Engineer: A tyrosine sits on a helix of this bacterial YlxR family protein, beside a phenylalanine and among several lysines. The target sequence is: MERTCLVTKTKAHPSALLRFTVQNGQLVFDETFKASGRGGYVLKDKVALEKLPKLAGKIAYFLKKKKVEVSLDELEKVKAQALIN

The starting minibinder, 92 residues long, is: NRMRDKLNIIKAAARKIAEENKDNPKIHRKAQQLEQQTRQTLQQPEPTAKGVKEAAEEVADVIADEDDPSAEELKVFDVLVDIIEILLELLQ

Modelled complex:
Amino acid sequence: MERTCLVTKTKAHPSALLRFTVQNGQLVFDETFKASGRGGYVLKDKVALEKLPKLAGKIAYFLKKKKVEVSLDELEKVKAQALIN
Amino acid sequence: NRMRDKLNIIKAAARKIAEENKDNPKIHRKAQQLEQQTRQTLQQPEPTAKGVKEAAEEVADVIADEDDPSAEELKVFDVLVDIIEILLELLQ
Repeated sequence: MERTCLVTKTKAHPSALLRFTVQNGQLVFDETFKASGRGGYVLKDKVALEKLPKLAGKIAYFLKKKKVEVSLDELEKVKAQALIN
Repeated sequence: NRMRDKLNIIKAAARKIAEENKDNPKIHRKAQQLEQQTRQTLQQPEPTAKGVKEAAEEVADVIADEDDPSAEELKVFDVLVDIIEILLELLQ
């Protein structure tokens, strides 16, 4: 099932997307696509990923969480891991 | 006046969103309500951002309530989140 990237607004197959959820008030990378709840999707694209720290608040708001903590260190690790491939 | 300058920008953005989304009644009606609230707030001697922020959130929520909003709806959503961030700054 295709999903729309929150950053680029393009549709892509899940294999080209990263999935994020909110767990315990924190924005969390859902590597396995198995976490419960609403997911936000971002394309595995260098440009989209470099924008992610600035857009994390928008992603959190889209997931209907008003106060969400975002770890910039965690996001950088996710970006590095996703771009290796 | 920084408050009034920002509110005028927000009023114009809300009007544009409403005009550009006449074919999406949920967005159209909520964007019209945002423009109306912003106009009414600008008529006050000492305008505040709270009511405008609440109206902006209603537009954004209509889009965020969808499971997979369209690209066009997400473009509107991005504008609304930017508006909400401006309004949060004004409330500090």

How do they meet?

Analyst: Every structure and binding outcome here is computed, not measured. That tyrosine is the target's Tyr61. It meets Ala60 and Asp61 of the binder's third helix, and Phe77, Val81 and Ile84 of its fourth. The loop between those helices reaches target Arg3, Thr4, Arg38 and Phe62, while binder aspartates pair with target lysines.

Engineer: Do M3I and D68Q together weaken predicted binding?

Analyst: No, they strengthen it, and this variant becomes the baseline. Binder position 3, in the first helix, makes no consistent target contact either way. In the loop, Asp68 hydrogen-bonds to target Thr4, whereas Gln68 lies against target Arg3. The binder also loses Asp67's salt bridge to Arg3, Glu66's backbone bond to target Arg38 and Ala64's contact with target Phe62. These contacts don't explain the gain, and neither substitution can take sole credit.

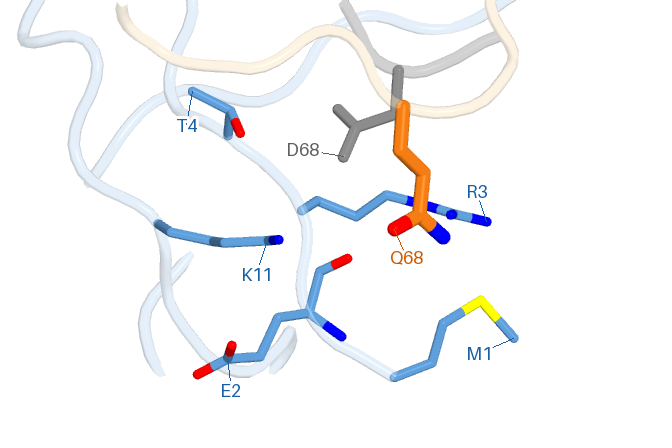
D68Q, with the old side chain gray, the new one orange, and target Met1, Glu2, Arg3, Thr4 and Lys11 blue. Dashes in these pictures mark polar contacts in a single prediction; only those that persist from model to model count as bonds in the text.

Engineer: Is the A71P variant predicted to bind more strongly than the baseline?

Analyst: Yes, and it is carried forward. Binder Ala71 touches only target Lys9, while proline also reaches Thr4 and Lys11. Proline is often comfortable near the start of a helix, as here, so its ring may add both surface and rigidity.

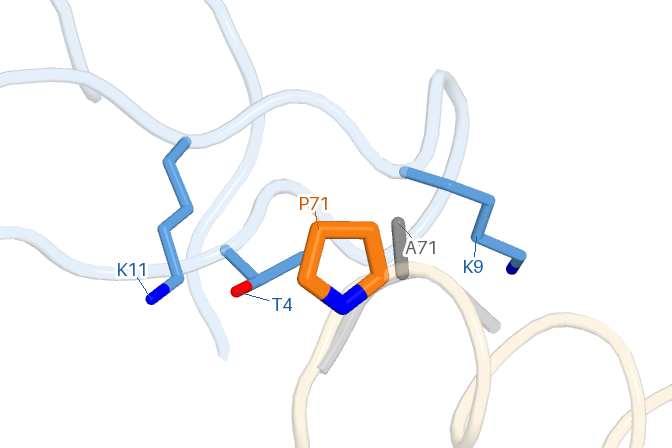
A71P beside target Thr4, Lys9 and Lys11.

Engineer: For modelled binding, is K75I an upgrade or a downgrade?

Analyst: Neither; it is a sideways move, so the binder keeps Lys75. Both side chains rest against target Lys9 from the fourth helix, suggesting that this contact needs no positive charge.

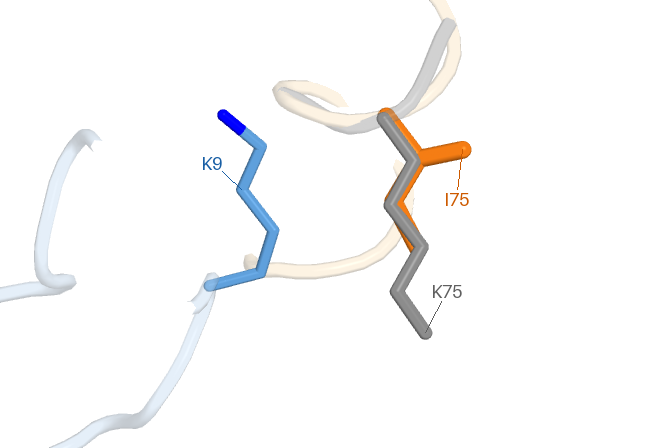
K75I next to target Lys9.

Engineer: Can you tell me whether E57D with K75E makes a weaker binder?

Analyst: Yes, far weaker in the prediction. Binder Glu57 only grazes target Tyr61. Asp57 hydrogen-bonds to it, but binder Asp61 loses its hold on that tyrosine, and Pro71 leaves target Thr4. Glu75 still touches target Lys9. Rearrangement around Tyr61 may be costly, though the two substitutions' effects can't be separated.

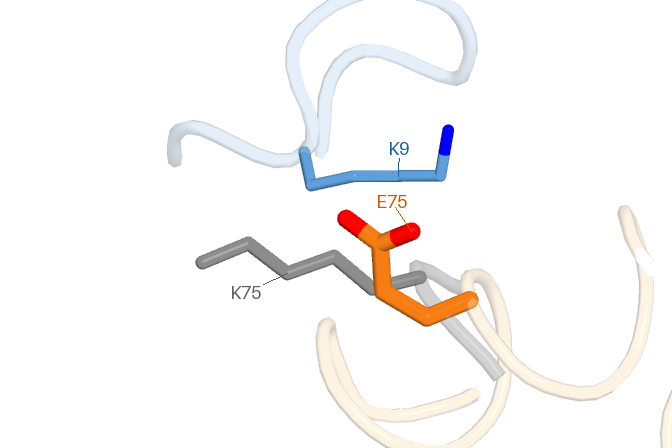
K75E with target Lys9.

Engineer: Is V81S expected to bind more strongly than the baseline?

Analyst: No, much more weakly. On the binder's fourth helix, Val81 contacts target Lys58 and Tyr61, while serine keeps only Lys58. Binder Asp61 and Asp78 also lose packing. A small polar group probably can't replace valine's nonpolar cover for the ring.

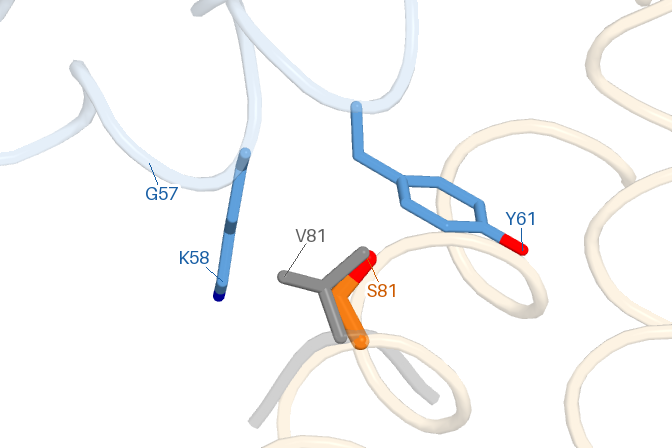
V81S near target Gly57, Lys58 and Tyr61.

Engineer: Is D82N an upgrade or a downgrade?

Analyst: A predicted downgrade. The salt bridge from the binder's fourth-helix Asp82 to target Lys58 becomes a hydrogen bond, and binder Asp61 stops packing against target Tyr61. Asparagine is nearly the same size, so the missing charge is the likely cause.

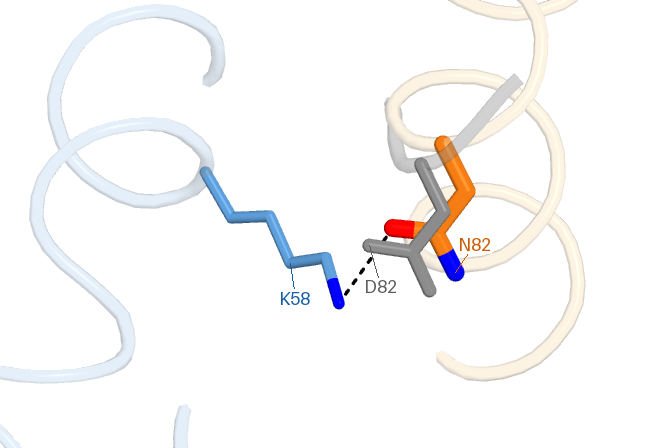
D82N alongside target Lys58.

Engineer: I wonder whether P69S weakens predicted binding.

Analyst: Yes, greatly. In the binder's loop, serine keeps proline's backbone hydrogen bond to target Thr4 but loses its contact with target Phe62. Binder Ala64 picks up Phe62, yet Ala60 and Asp61 both let go of target Tyr61. Proline may shape the loop so that the third helix sits against the tyrosine.

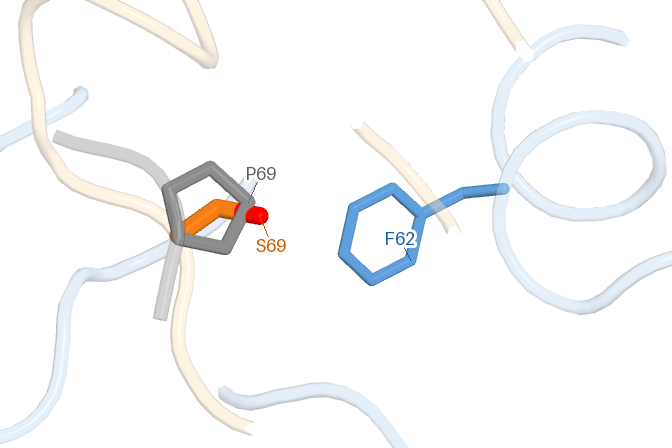
P69S with target Phe62.

Engineer: Is the F77Y variant a stronger binder than the baseline?

Analyst: No, it is predicted to be far weaker. Binder Phe77 lies against target Tyr61 and Phe62. The variant has no reliable placement, so its contacts are unknown, but an added hydroxyl may be hard to accommodate against those rings.

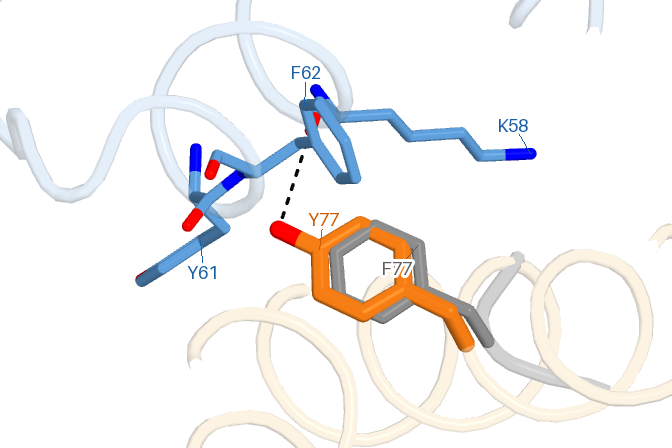
F77Y near target Lys58, Tyr61 and Phe62.

Engineer: Is F77D with E85K an upgrade or a downgrade?

Analyst: A large downgrade in computed binding. Binder Phe77 covers the target's aromatic pair, while Glu85, further along the helix, just brushes target Gly57. This variant can't be placed with confidence either. Burying a charge at 77 is a plausible penalty, but E85K may contribute.

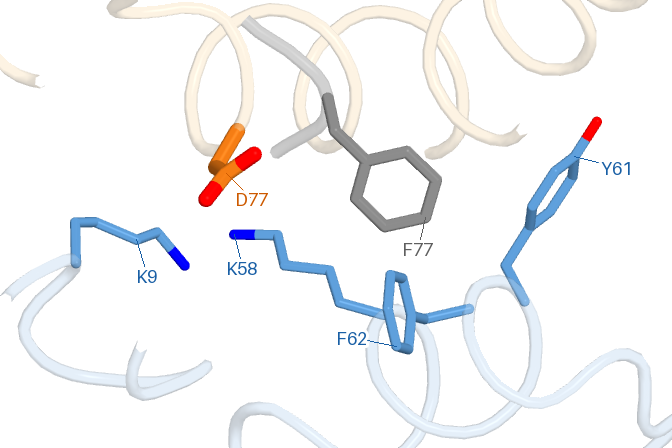
F77D, laid onto the earlier design's pose, with target Lys9, Lys58, Tyr61 and Phe62.

Engineer: Does combining A64Q and P71A weaken modelled binding?

Analyst: Yes, by a lot. On the binder's third helix, Gln64 keeps alanine's backbone bond to target Arg38, adds hydrogen bonds to the backbone of target Tyr61 and Phe62, and touches Phe62 and Lys65. However, binder Ala60 and Asp61 lose Tyr61, and Ala71 gives up target Thr4 and Lys11. Undoing the helpful proline probably accounts for some of the loss; glutamine's own effect is unresolved.

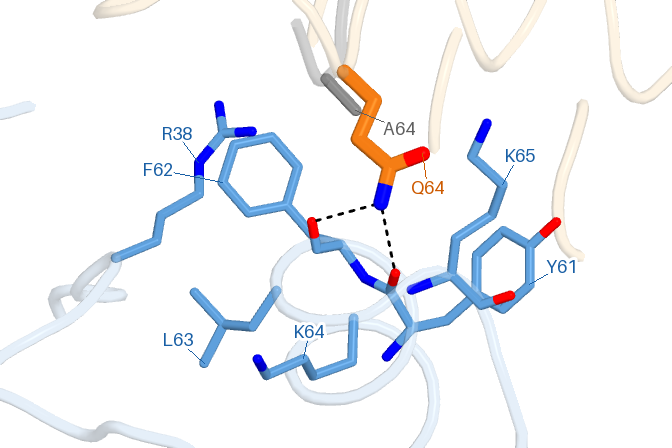
A64Q among target Arg38, Tyr61, Phe62, Leu63, Lys64 and Lys65.

Engineer: Does P71D bind more strongly than the baseline?

Analyst: No, far more weakly, the prediction says. Binder Asp71 still touches target Lys9 and Lys11, even forming a salt bridge with the latter, but loses target Thr4. The charge pair apparently can't make up for proline's shape.

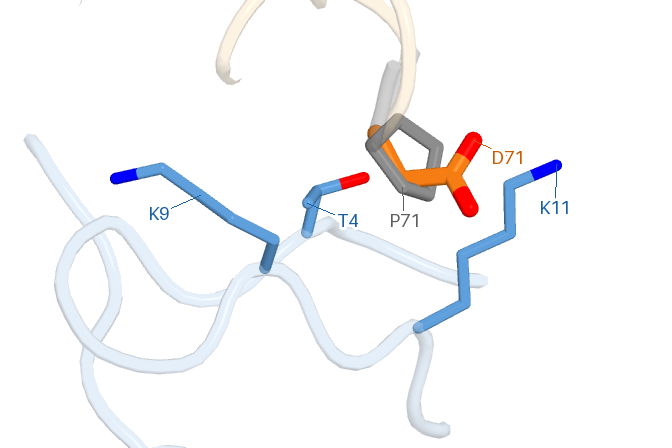
P71D beside target Thr4, Lys9 and Lys11.

Engineer: For predicted binding, is F77L an upgrade or a downgrade?

Analyst: An upgrade, and the new baseline. Binder Leu77 keeps target Phe62 but gives up Tyr61, which binder Ala64 now touches. In the loop, Glu66 regains its backbone bond to target Arg38, while Pro69 loses its own to target Thr4. Taken with the tyrosine and aspartate variants, this suggests that the position wants a nonpolar side chain, and that a smaller one lets its neighbors settle.

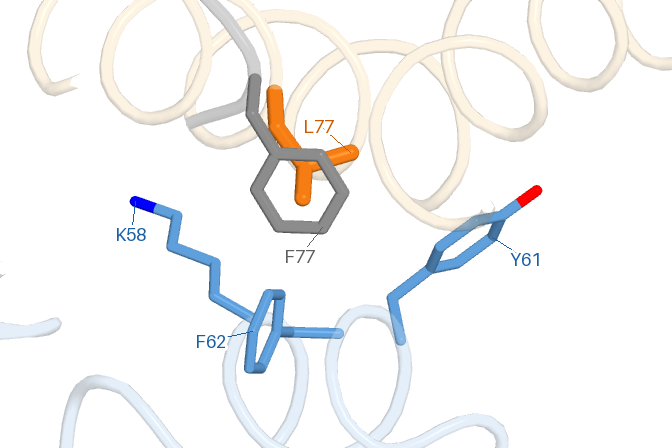
F77L near target Lys58, Tyr61 and Phe62.

Engineer: Might A60L with K75E make this a weaker binder?

Analyst: Yes, it is computed to be much weaker. In the baseline, binder Ala60 meets target Tyr61 and binder Lys75 meets target Lys9; the variant has no dependable pose. Leucine may crowd the tyrosine, but K75E occurs in both this pair and the one with E57D, so it could also be responsible.

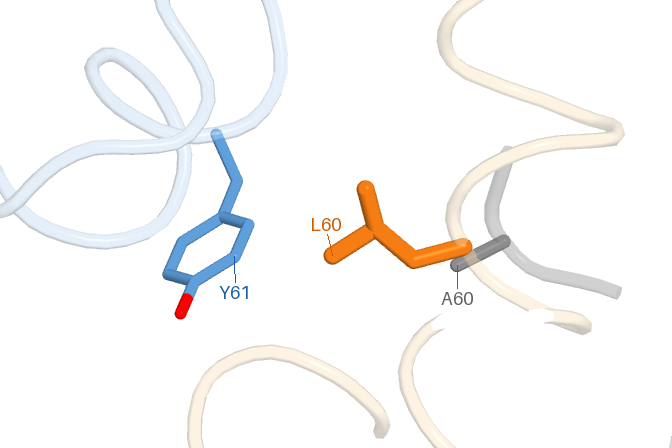
A60L next to target Tyr61.

Engineer: Is P71Y predicted to be stronger than the baseline?

Analyst: No, far weaker. Of proline's target partners, tyrosine keeps only Lys9, and binder Leu74 loses target Leu6. New hydrogen bonds elsewhere, to target Tyr61 and Glu2, don't appear to compensate. The bulky ring may displace the start of the helix.

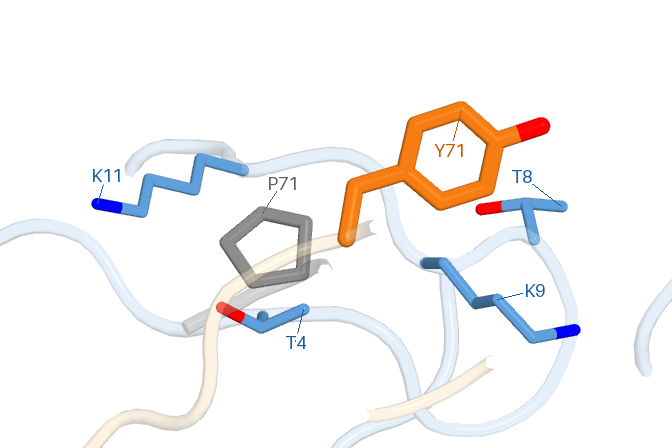
P71Y with target Thr4, Thr8, Lys9 and Lys11.

Engineer: Is K75M an upgrade or a downgrade?

Analyst: Neither; expected binding is about the same, and the baseline stands. Methionine leans on target Lys9 just as lysine and isoleucine do, so this binder position seems tolerant of uncharged, nonpolar replacements.

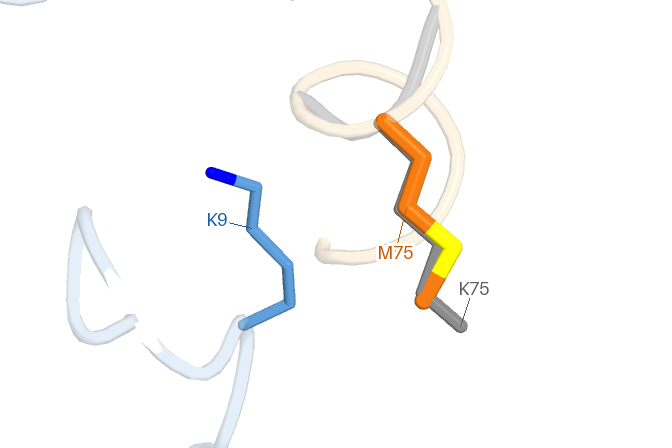
K75M alongside target Lys9.

Engineer: Would P71L weaken the predicted binding?

Analyst: Yes, sharply. Binder Pro71 fits against target Thr4, Lys9 and Lys11, whereas the leucine variant's position is too uncertain to read contacts from. Being nonpolar is apparently not enough here.

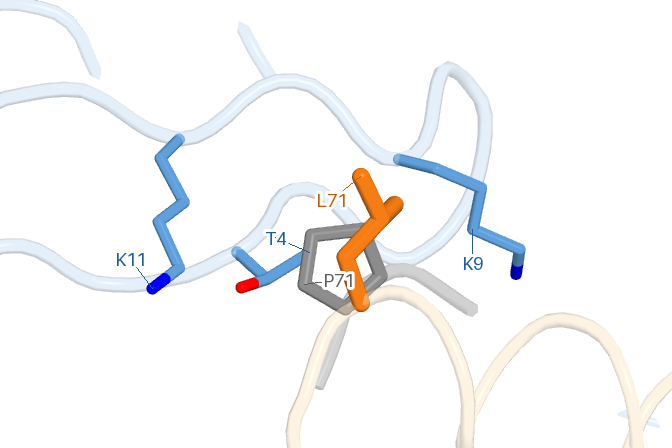
P71L near target Thr4, Lys9 and Lys11.

Engineer: Is the P71N variant stronger than the baseline?

Analyst: No, its modelled binding is much weaker. Binder Asn71 touches target Lys9 and hydrogen-bonds to its backbone, but loses target Thr4 and Lys11. As with aspartate, a new polar bond seems a poor trade for the compact ring.

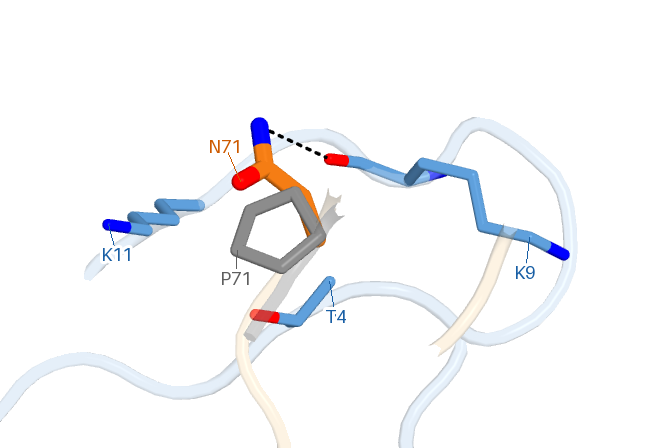
P71N with target Thr4, Lys9 and Lys11.

Engineer: Which design comes out best overall?

Analyst: The one carrying M3I, D68Q, A71P and F77L. It is predicted to bind far better than the start, with a confidently modelled interface. Its sequence is: NRIRDKLNIIKAAARKIAEENKDNPKIHRKAQQLEQQTRQTLQQPEPTAKGVKEAAEEVADVIADEDQPSPEELKVLDVLVDIIEILLELLQ

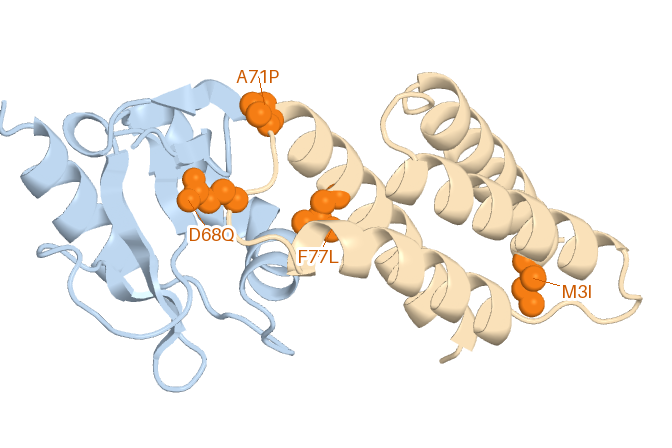
The final complex, with the target pale blue, the binder pale orange and side chains that differ from the start as orange spheres.

Engineer: What does this target want from a binder?

Analyst: The predictions favor compact nonpolar cover for target Tyr61 and Phe62. Binder Ala60, Ala64, Val81 and Ile84 surround the tyrosine, with Asp61 supplying a hydrogen bond, while Pro69, Leu74 and Leu77 meet the phenylalanine. Single substitutions support proline at 69, leucine at 77 and valine at 81. Proline at 71, against target Thr4, Lys9 and Lys11, beats every alternative tried.

Around that core, they favor acidic partners for the target's lysines. Binder Asp82 with target Lys58 has direct support, while Asp78 with target Lys9 and Asp65 with target Lys64 rest on contacts alone. Binder position 75 accepts lysine, isoleucine or methionine, with glutamate in doubt. The predictions argue against replacing either proline, putting polar groups at 77 or 81, neutralizing Asp82, or giving up close packing to gain a hydrogen bond or salt bridge.